# Mutations in an antibody Fv modelled against PurS

The target is the bacterial phosphoribosylformylglycinamidine synthase subunit PurS.

Target sequence: MKVRVHVQRRPGIADPEGSTTAQALRSLGFDGVQEVSIGRAIDVEVATDDAGSALDQVEAMCKQLLTNPVLEDFDLEVLA

Starting Fv, with heavy chain (HC) and light chain (LC) each numbered sequentially: VH: EVQLVESGGGLVQPGGSLRLSCAASGYTSSSPYMNWVRQAPGKGLEWMGWIDAYNGETIYADSVKGRFTFSLDTSKSTAYLQMNSLRAEDTAVYYCARSYGRSAFHYWGQGTLVTVSS VL: DIQMTQSPSSLSASVGDRVTITCKASQNIYNRLAWYQQKPGKAPKALIYSASILLSGVPYRFSGSGSGTDFTLTISSLQPEDFATYYCQQYSSDPYTFGQGTKVEIK

Predicted structure:
């Protein structure tokens, strides 16, 4: 099974890459840009046919390695 | 498949105590993230908090803080809700719900009824 | 605490109707919003998370939209099994809070 991890900054945590990107876009003339938020997607293939098992394993990976629990949140999506 | 089954509900007098269990089956990690939600008869849903077995961290809603305690026994794949100093307004169906991180509740138990009455 | 306000509180509709339910947050919750369906005597079932992403197995007639404070659940063509109470829920900050529910009934 394939699970997509959507990683983004926790609410209220600075996103320096997003802020720098927004500033650069405004400098290029995109004056209407208000906010840029940059996250990442991590696709993990897990050897199981059970969605609950896949989600459990990938959650453990997120807590232990894939995300920074101080700065980031994650959402999991089971892909077809 | 993940399945959650609550048990331990029943009739209890005001000021009493009760312990609910939430037995998980199927593939569960050693680091479950379990939420507790209640619903008074004919009312909406109220989140009561969560427990993370990975680090023992808990968060409680103000309505239950100091009276309710969450715990986990990962060797039995079971979450517990200890309720003390029960009040009539604690009468509700109690659900456990599995989330994956700080996210929506993907799996819910069928609930167990707690009635607090004289 | 973030208050979640749903409207309408109830509605009557016929099979095949387009149904729209709104949810307003008292402060910015970004995209941290879920929608649940609950039938009488049953546990809630998650439909949508991150405002717009359907859970696996949820019919495509369900869709979610919005960000910030204003969110919408839409059922494009109501089916007999869709008569239920719907709740929005924010998970942006503790305590997580639910809307008061919207009951969808047969007309």
């Amino acid at each position: 099974m394939k699970v997509r991890v959507h990683v983004q900054r926790r609410p209220g945590i600075a996103d320096p890459e997003g802020s720098t990107t927004a500033q650069a876009l405004r400098s290029l003339g995109f004056d209407g840009v208000q906010e840029v938020s940059i996250g990442r997607a991590i696709d993990v293939e897990v050897a199981t046919d059970d969605a609950g098992s896949a989600l459990d394993q990938v959650e453990a990976m997120c807590k232990q390695l894939l995300t920074n629990p101080v700065l980031e949140d994650f959402d999991l999506e089971v892909l077809a | 498949e993940v399945q959650l089954v609550e048990s331990g509900g029943g009739l209890v007098q005001p000021g009493g105590s009760l312990r609910l269990s939430c037995a998980a089956s199927g593939y569960t990690s050693s680091s479950p993230y379990m939420n507790w939600v209640r619903q008074a008869p004919g009312k909406g849903l109220e989140w009561m908090g969560w427990i993370d077995a990975y680090n023992g961290e808990t968060i409680y809603a103000d309505s239950v803080k100091g009276r309710f305690t969450f715990s986990l026994d990962t060797s039995k794949s079971t979450a517990y809700l200890q309720m003390n100093s029960l009040r009539a307004e604690d009468t509700a169906v109690y659900y456990c719900a599995r989330s994956y991180g700080r996210s929506a509740f993907h799996y819910w138990g069928q609930g167990t009824l707690v009635t607090v009455s004289s | 605490d973030i208050q979640m306000t749903q409207s309408p509180s109830s509605l009557s509709a016929s099979v095949g109707d387009r149904v729209t339910i709104t949810c307003k947050a008292s402060q910015n919750i970004y995209n941290r919003l879920a929608w649940y369906q609950q039938k009488p005597g049953k546990a809630p079932k998650a439909l949508i998370y991150s405002a717009s992403i359907l859970l696996s197995g949820v019919p495509y007639r369900f869709s979610g939209s919005g960000s910030g404070t204003d969110f919408t659940l839409t059922i494009s063509s109501l089916q007999p099994e869709d008569f239920a109470t719907y709740y929005c829920q924010q998970y942006s900050s503790d305590p997580y809070t639910f809307g008061q529910g919207t009951k969808v009934e047969i007309k």

All structures and binding outcomes here are computed, and none has been measured.

## Step 1: HC Y27F

HC Y27F leaves predicted binding essentially unchanged. This CDR-H1 tyrosine only grazes target G52 and D56, and phenylalanine still grazes D56, so the hydroxyl seems to offer little. A backbone hydrogen bond from HC S31 to target K63 disappears. The starting design remains the running best.

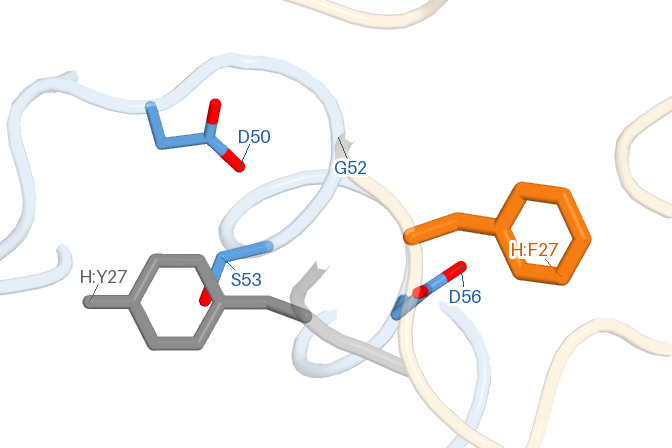
HC Y27F beside target D50, G52, S53 and D56, with the old side chain gray, the new one orange and target residues blue. Dashes in these pictures mark polar contacts in a single prediction; a bond that most other predictions lack is treated as absent in the text.

## Step 2: LC Y49F

With LC Y49F, the modelled interaction gets stronger. The framework tyrosine lies against target strand residues D75, L76 and E77 and hydrogen-bonds to the L76 backbone. Phenylalanine gives up that bond but covers the same residues. The ring appears to be what matters, although the contacts do not explain the gain. This becomes the running best.

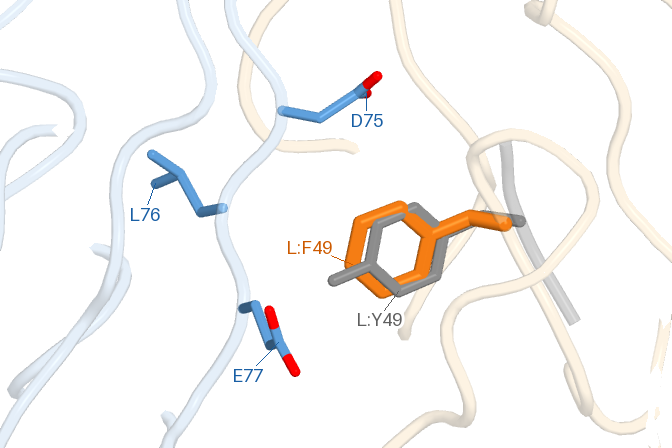
LC Y49F with target D75, L76 and E77.

## Step 3: HC Y54F/LC R32E

HC Y54F/LC R32E is predicted to destabilize the complex severely and is discarded. In CDR-H2, phenylalanine preserves the tyrosine's contact with target K63 and Q64. In CDR-L1, glutamate keeps a hydrogen bond to target Q8 but loses arginine's packing against Q8 and P11 and its bond to the R9 backbone. The salt bridge to target D73 gives way to neighbouring negative charges. Charge reversal is the likely cause, though neither mutation is tested alone.

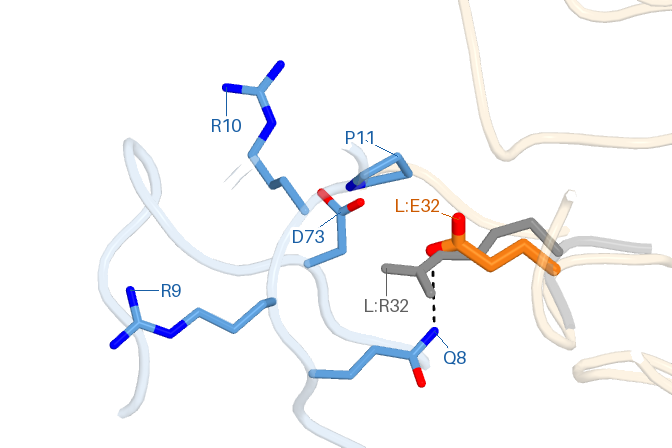
LC R32E with target Q8, R9, R10, P11 and D73.

## Step 4: HC S99T

The predicted effect of HC S99T is negative, so serine stays. Either residue only brushes target E59, and the contacts give no explanation. Threonine's extra methyl group may fit poorly at the base of CDR-H3.

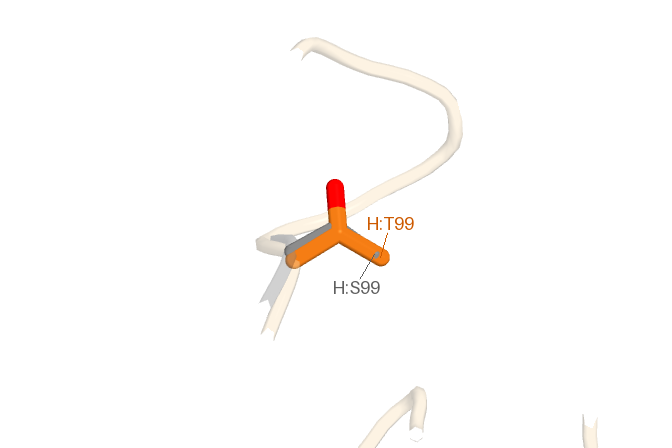
HC S99T, with no target residue close enough to draw.

## Step 5: HC G26Y/S103G

HC G26Y/S103G improves predicted binding and becomes the running best. In CDR-H1, where glycine had no lasting contact, tyrosine rests against target D50 and G52 and hydrogen-bonds to D50 and the S53 backbone.

In CDR-H3, glycine forfeits serine's hydrogen bond to target D75, and LC S50 loses its bond there too. The HC A104 backbone and HC H106 bond to D75 instead, perhaps because glycine lets the loop resettle. HC Y100 also lets go of target D56, while LC F49 reaches target H6. This step cannot apportion credit between the mutations.

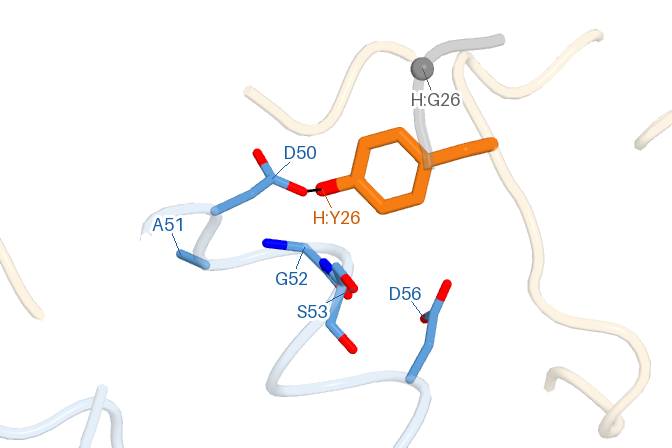
HC G26Y with target D50, A51, G52, S53 and D56.

## Step 6: HC Y27F

On the new background, HC Y27F makes no appreciable difference to predicted binding. Both rings skim target D56, and neighbouring HC T28 gains a backbone hydrogen bond to it without evident benefit. Tyrosine is retained.

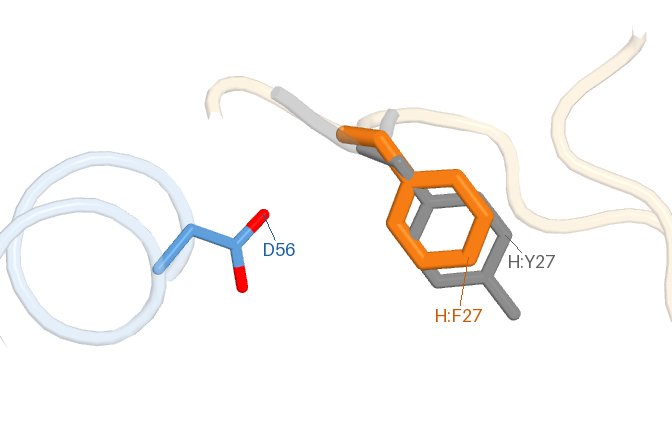
HC Y27F with target D56.

## Step 7: LC L55Q

The Fv carrying LC L55Q is predicted to bind better and takes over as the running best. Neither leucine nor glutamine at this CDR-L2 position makes lasting contact with the target. Elsewhere, HC Y26 loses its hydrogen bond to target D50, and LC F49 leaves target H6. The contacts therefore cannot account for the gain, which may be indirect.

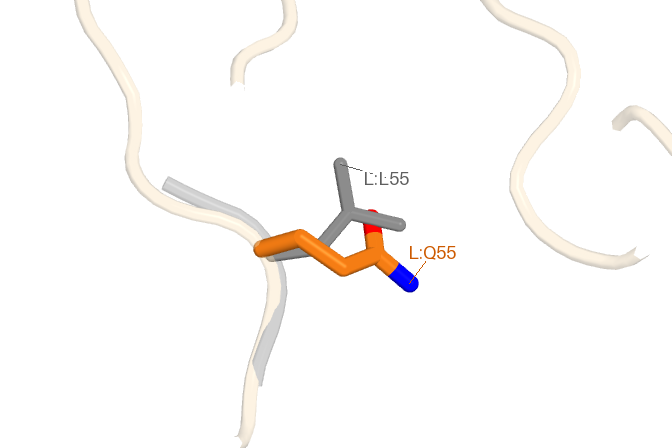
LC L55Q, with no target residue near enough to show.

## Step 8: HC Y27K

HC Y27K has a neutral predicted effect and is not kept. Tyrosine's glancing contact with target D56 vanishes, and HC Y26 slips off target S53. Lysine could in principle pair with the aspartate, but it forms no salt bridge. A positive charge near an acidic patch seems to add little unless it reaches a partner.

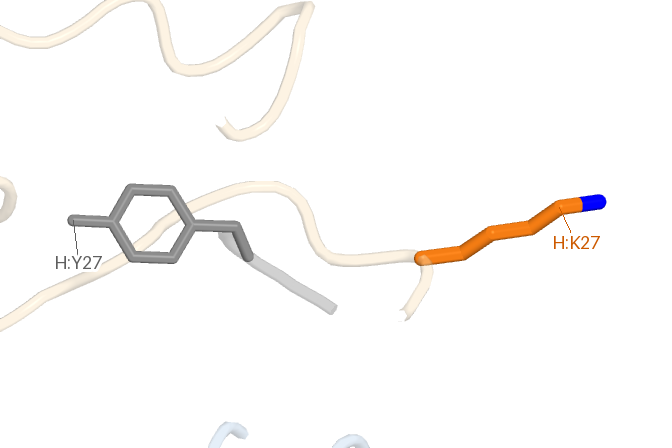
HC Y27K, with the old binder laid onto the new pose and no target residue close enough to draw.

## Step 9: HC E57D/LC D94S

Predicted binding is unchanged by HC E57D/LC D94S, and the running best stands. The first mutation shortens an acidic side chain in CDR-H2, and the second removes a charge from CDR-L3. Neither position engages the target before or after, which probably explains the tolerance. HC Y26 again loses touch with target S53.

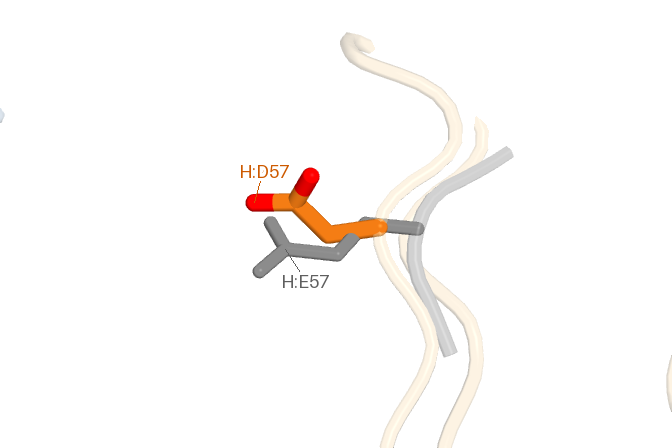
HC E57D, with no target residue within drawing range.

## Step 10: HC H106N/LC N31D

With HC H106N/LC N31D, the modelled interaction gets much weaker, and the pair is dropped. The CDR-H3 histidine lies against target D75 and hydrogen-bonds to it, whereas the shorter asparagine makes no lasting contact. In CDR-L1, aspartate loses asparagine's hydrogen bond to target Q8, possibly because a carboxylate cannot donate one.

The bonds from the HC A104 backbone to target D75 and from LC Y30 to the target G12 backbone also go. LC S50 regains D75 and HC Y26 meets target D56, evidently without compensating. Either mutation, or both, could be responsible.

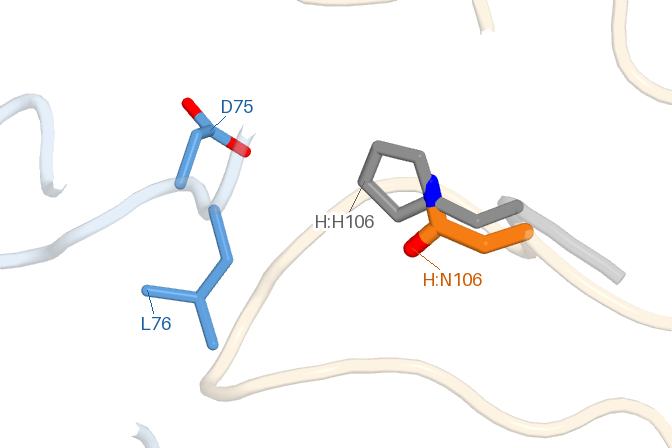
HC H106N with target D75 and L76.

## Step 11: LC D94S

LC D94S alone leaves the modelled interaction about as strong as before and is not adopted. Neither side chain holds the target, and HC Y26 once more leaves target S53. The result suggests that step 9 did not conceal opposing effects.

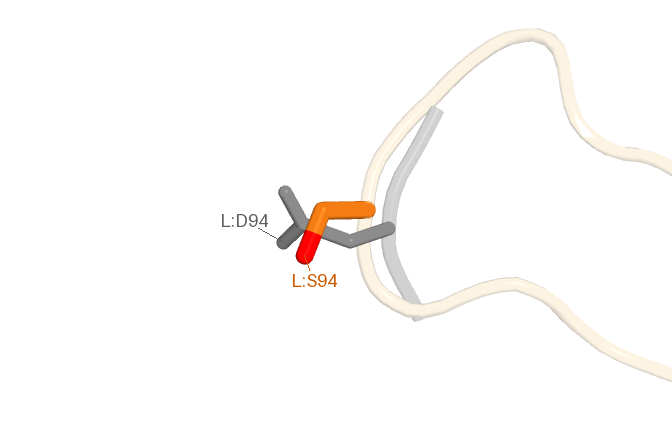
LC D94S, with no target residue near enough to show.

## Step 12: HC Y100N

HC Y100N is predicted to bind worse, so tyrosine stays. Its CDR-H3 ring spans target L55 and E59 on the helix and L76 on the strand. Asparagine keeps L76 and hydrogen-bonds to E59, but no longer covers L55.

HC R98 loses its salt bridge to target E59, and LC F49 and I53 lose target L76 and E77, respectively. New contacts of HC V2 with target A51 and LC F49 with target H6 do not offset this. A small polar group seems a poor substitute for a ring that shields leucines.

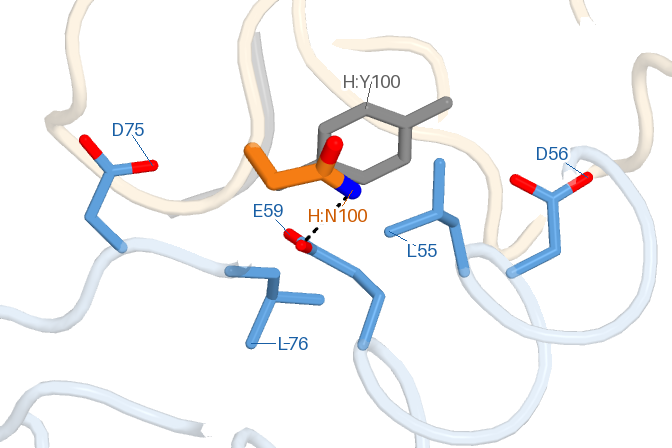
HC Y100N with target L55, D56, E59, D75 and L76.

## Step 13: HC Y54S/G56D

HC Y54S/G56D is predicted neither to stabilize nor to destabilize the complex, and is set aside. Serine only grazes target K63, against which tyrosine rested. Position 56, also in CDR-H2, stays clear of the target as either glycine or aspartate. The ring at HC 54 appears dispensable.

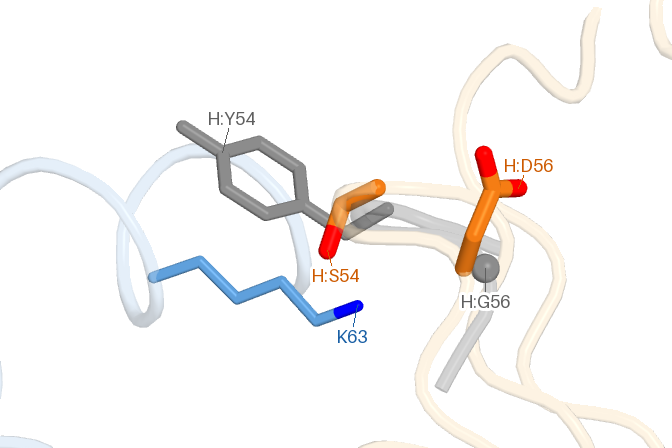
HC Y54S/G56D with target K63.

## Step 14: HC Y54S/LC D94S

For HC Y54S/LC D94S, predicted binding holds level, and the running best is unaltered. This time serine both touches and hydrogen-bonds to target K63. LC 94 remains out of contact, and HC Y26 loses target S53. Such tolerance at HC 54 points further toward LC R32E as the cause of the loss in step 3.

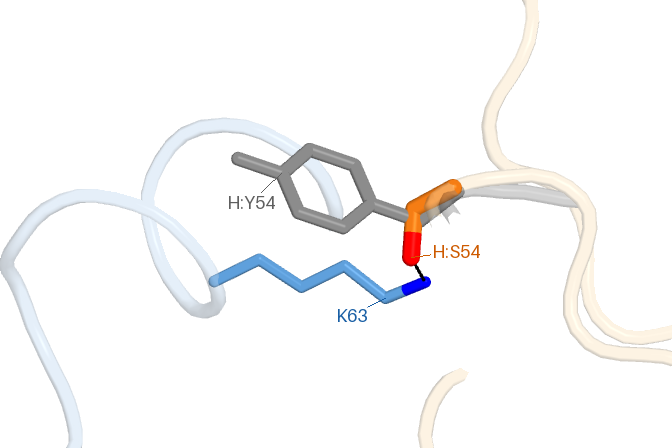
HC Y54S with target K63.

## Step 15: LC L54Y

LC L54Y brings no real change in predicted binding, and leucine is kept. Both side chains at this CDR-L2 position merely skim target E77, so the larger ring apparently finds no additional surface to cover.

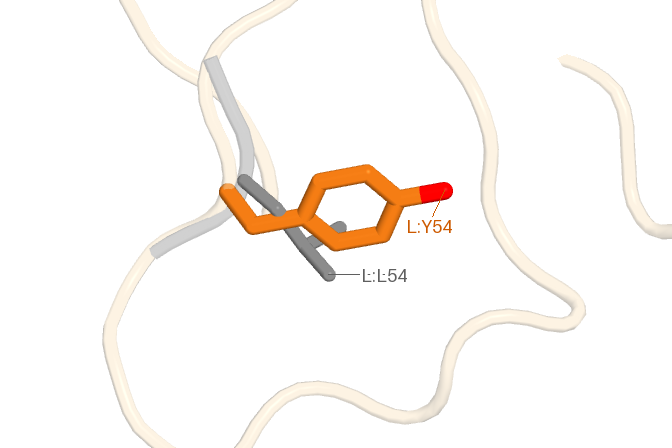
LC L54Y, with no target residue close enough to draw.

## Step 16: HC Y26G

The reversion HC Y26G leaves predicted binding about the same and is not carried forward. Glycine gives up tyrosine's packing against target D50 and S53 at no clear cost. This suggests that HC S103G supplied the gain in step 5, although the background has since changed and HC Y26 has already lost its bond to target D50.

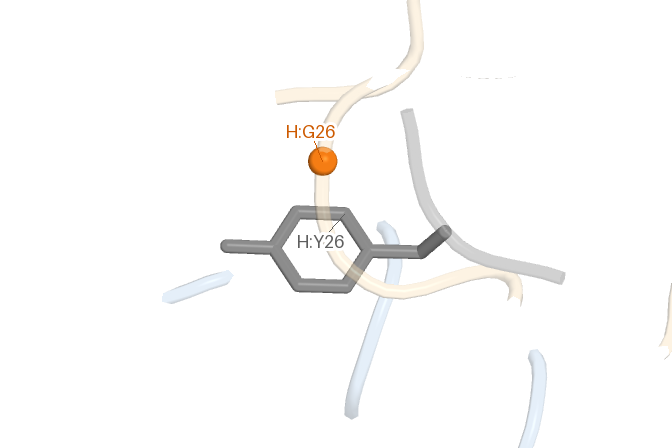
HC Y26G, with the old binder laid onto the new pose and no target residue near enough to show.

## The resulting design

The best design overall comes from step 7 and carries HC G26Y/S103G and LC Y49F/L55Q. It is predicted to bind far better than the starting Fv, with moderate confidence in the modelled interface.

Final sequence: VH: EVQLVESGGGLVQPGGSLRLSCAASYYTSSSPYMNWVRQAPGKGLEWMGWIDAYNGETIYADSVKGRFTFSLDTSKSTAYLQMNSLRAEDTAVYYCARSYGRGAFHYWGQGTLVTVSS VL: DIQMTQSPSSLSASVGDRVTITCKASQNIYNRLAWYQQKPGKAPKALIFSASILQSGVPYRFSGSGSGTDFTLTISSLQPEDFATYYCQQYSSDPYTFGQGTKVEIK

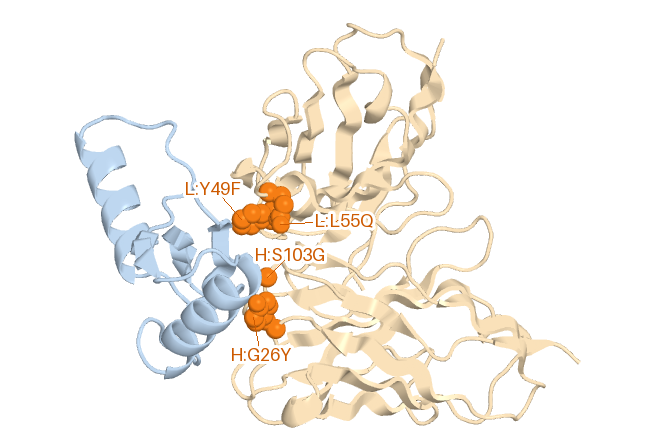
The whole final complex, with the target pale blue, the binder pale orange and side chains that differ from the start as orange spheres.

## What PurS wants from a binder

The predictions favor aromatic cover across the target's helix and strand: a large ring at HC 100 over target L55, E59 and L76, and phenylalanine rather than tyrosine at LC 49 over target D75 to E77.

Around these rings, they favor well-placed hydrogen-bond donors and complementary charges. LC R32 pairs with target D73, LC N31 bonds to target Q8, and HC H106 and the HC A104 backbone hold target D75, alongside glycine at HC 103. In the model, HC R98 also bridges to target D56 and E59, and HC D52 to target K63, though neither is mutated here. Glutamine is preferred to leucine at LC 55 for reasons the contacts do not reveal.

The predictions argue against a small polar residue at HC 100 and threonine at HC 99. They also disfavor acidic residues at LC 31 and 32 and asparagine at HC 106, though that evidence comes from paired mutations. HC 26, 27, 54, 56 and 57 and LC 54 and 94 tolerate the substitutions tried, with little predicted gain or loss.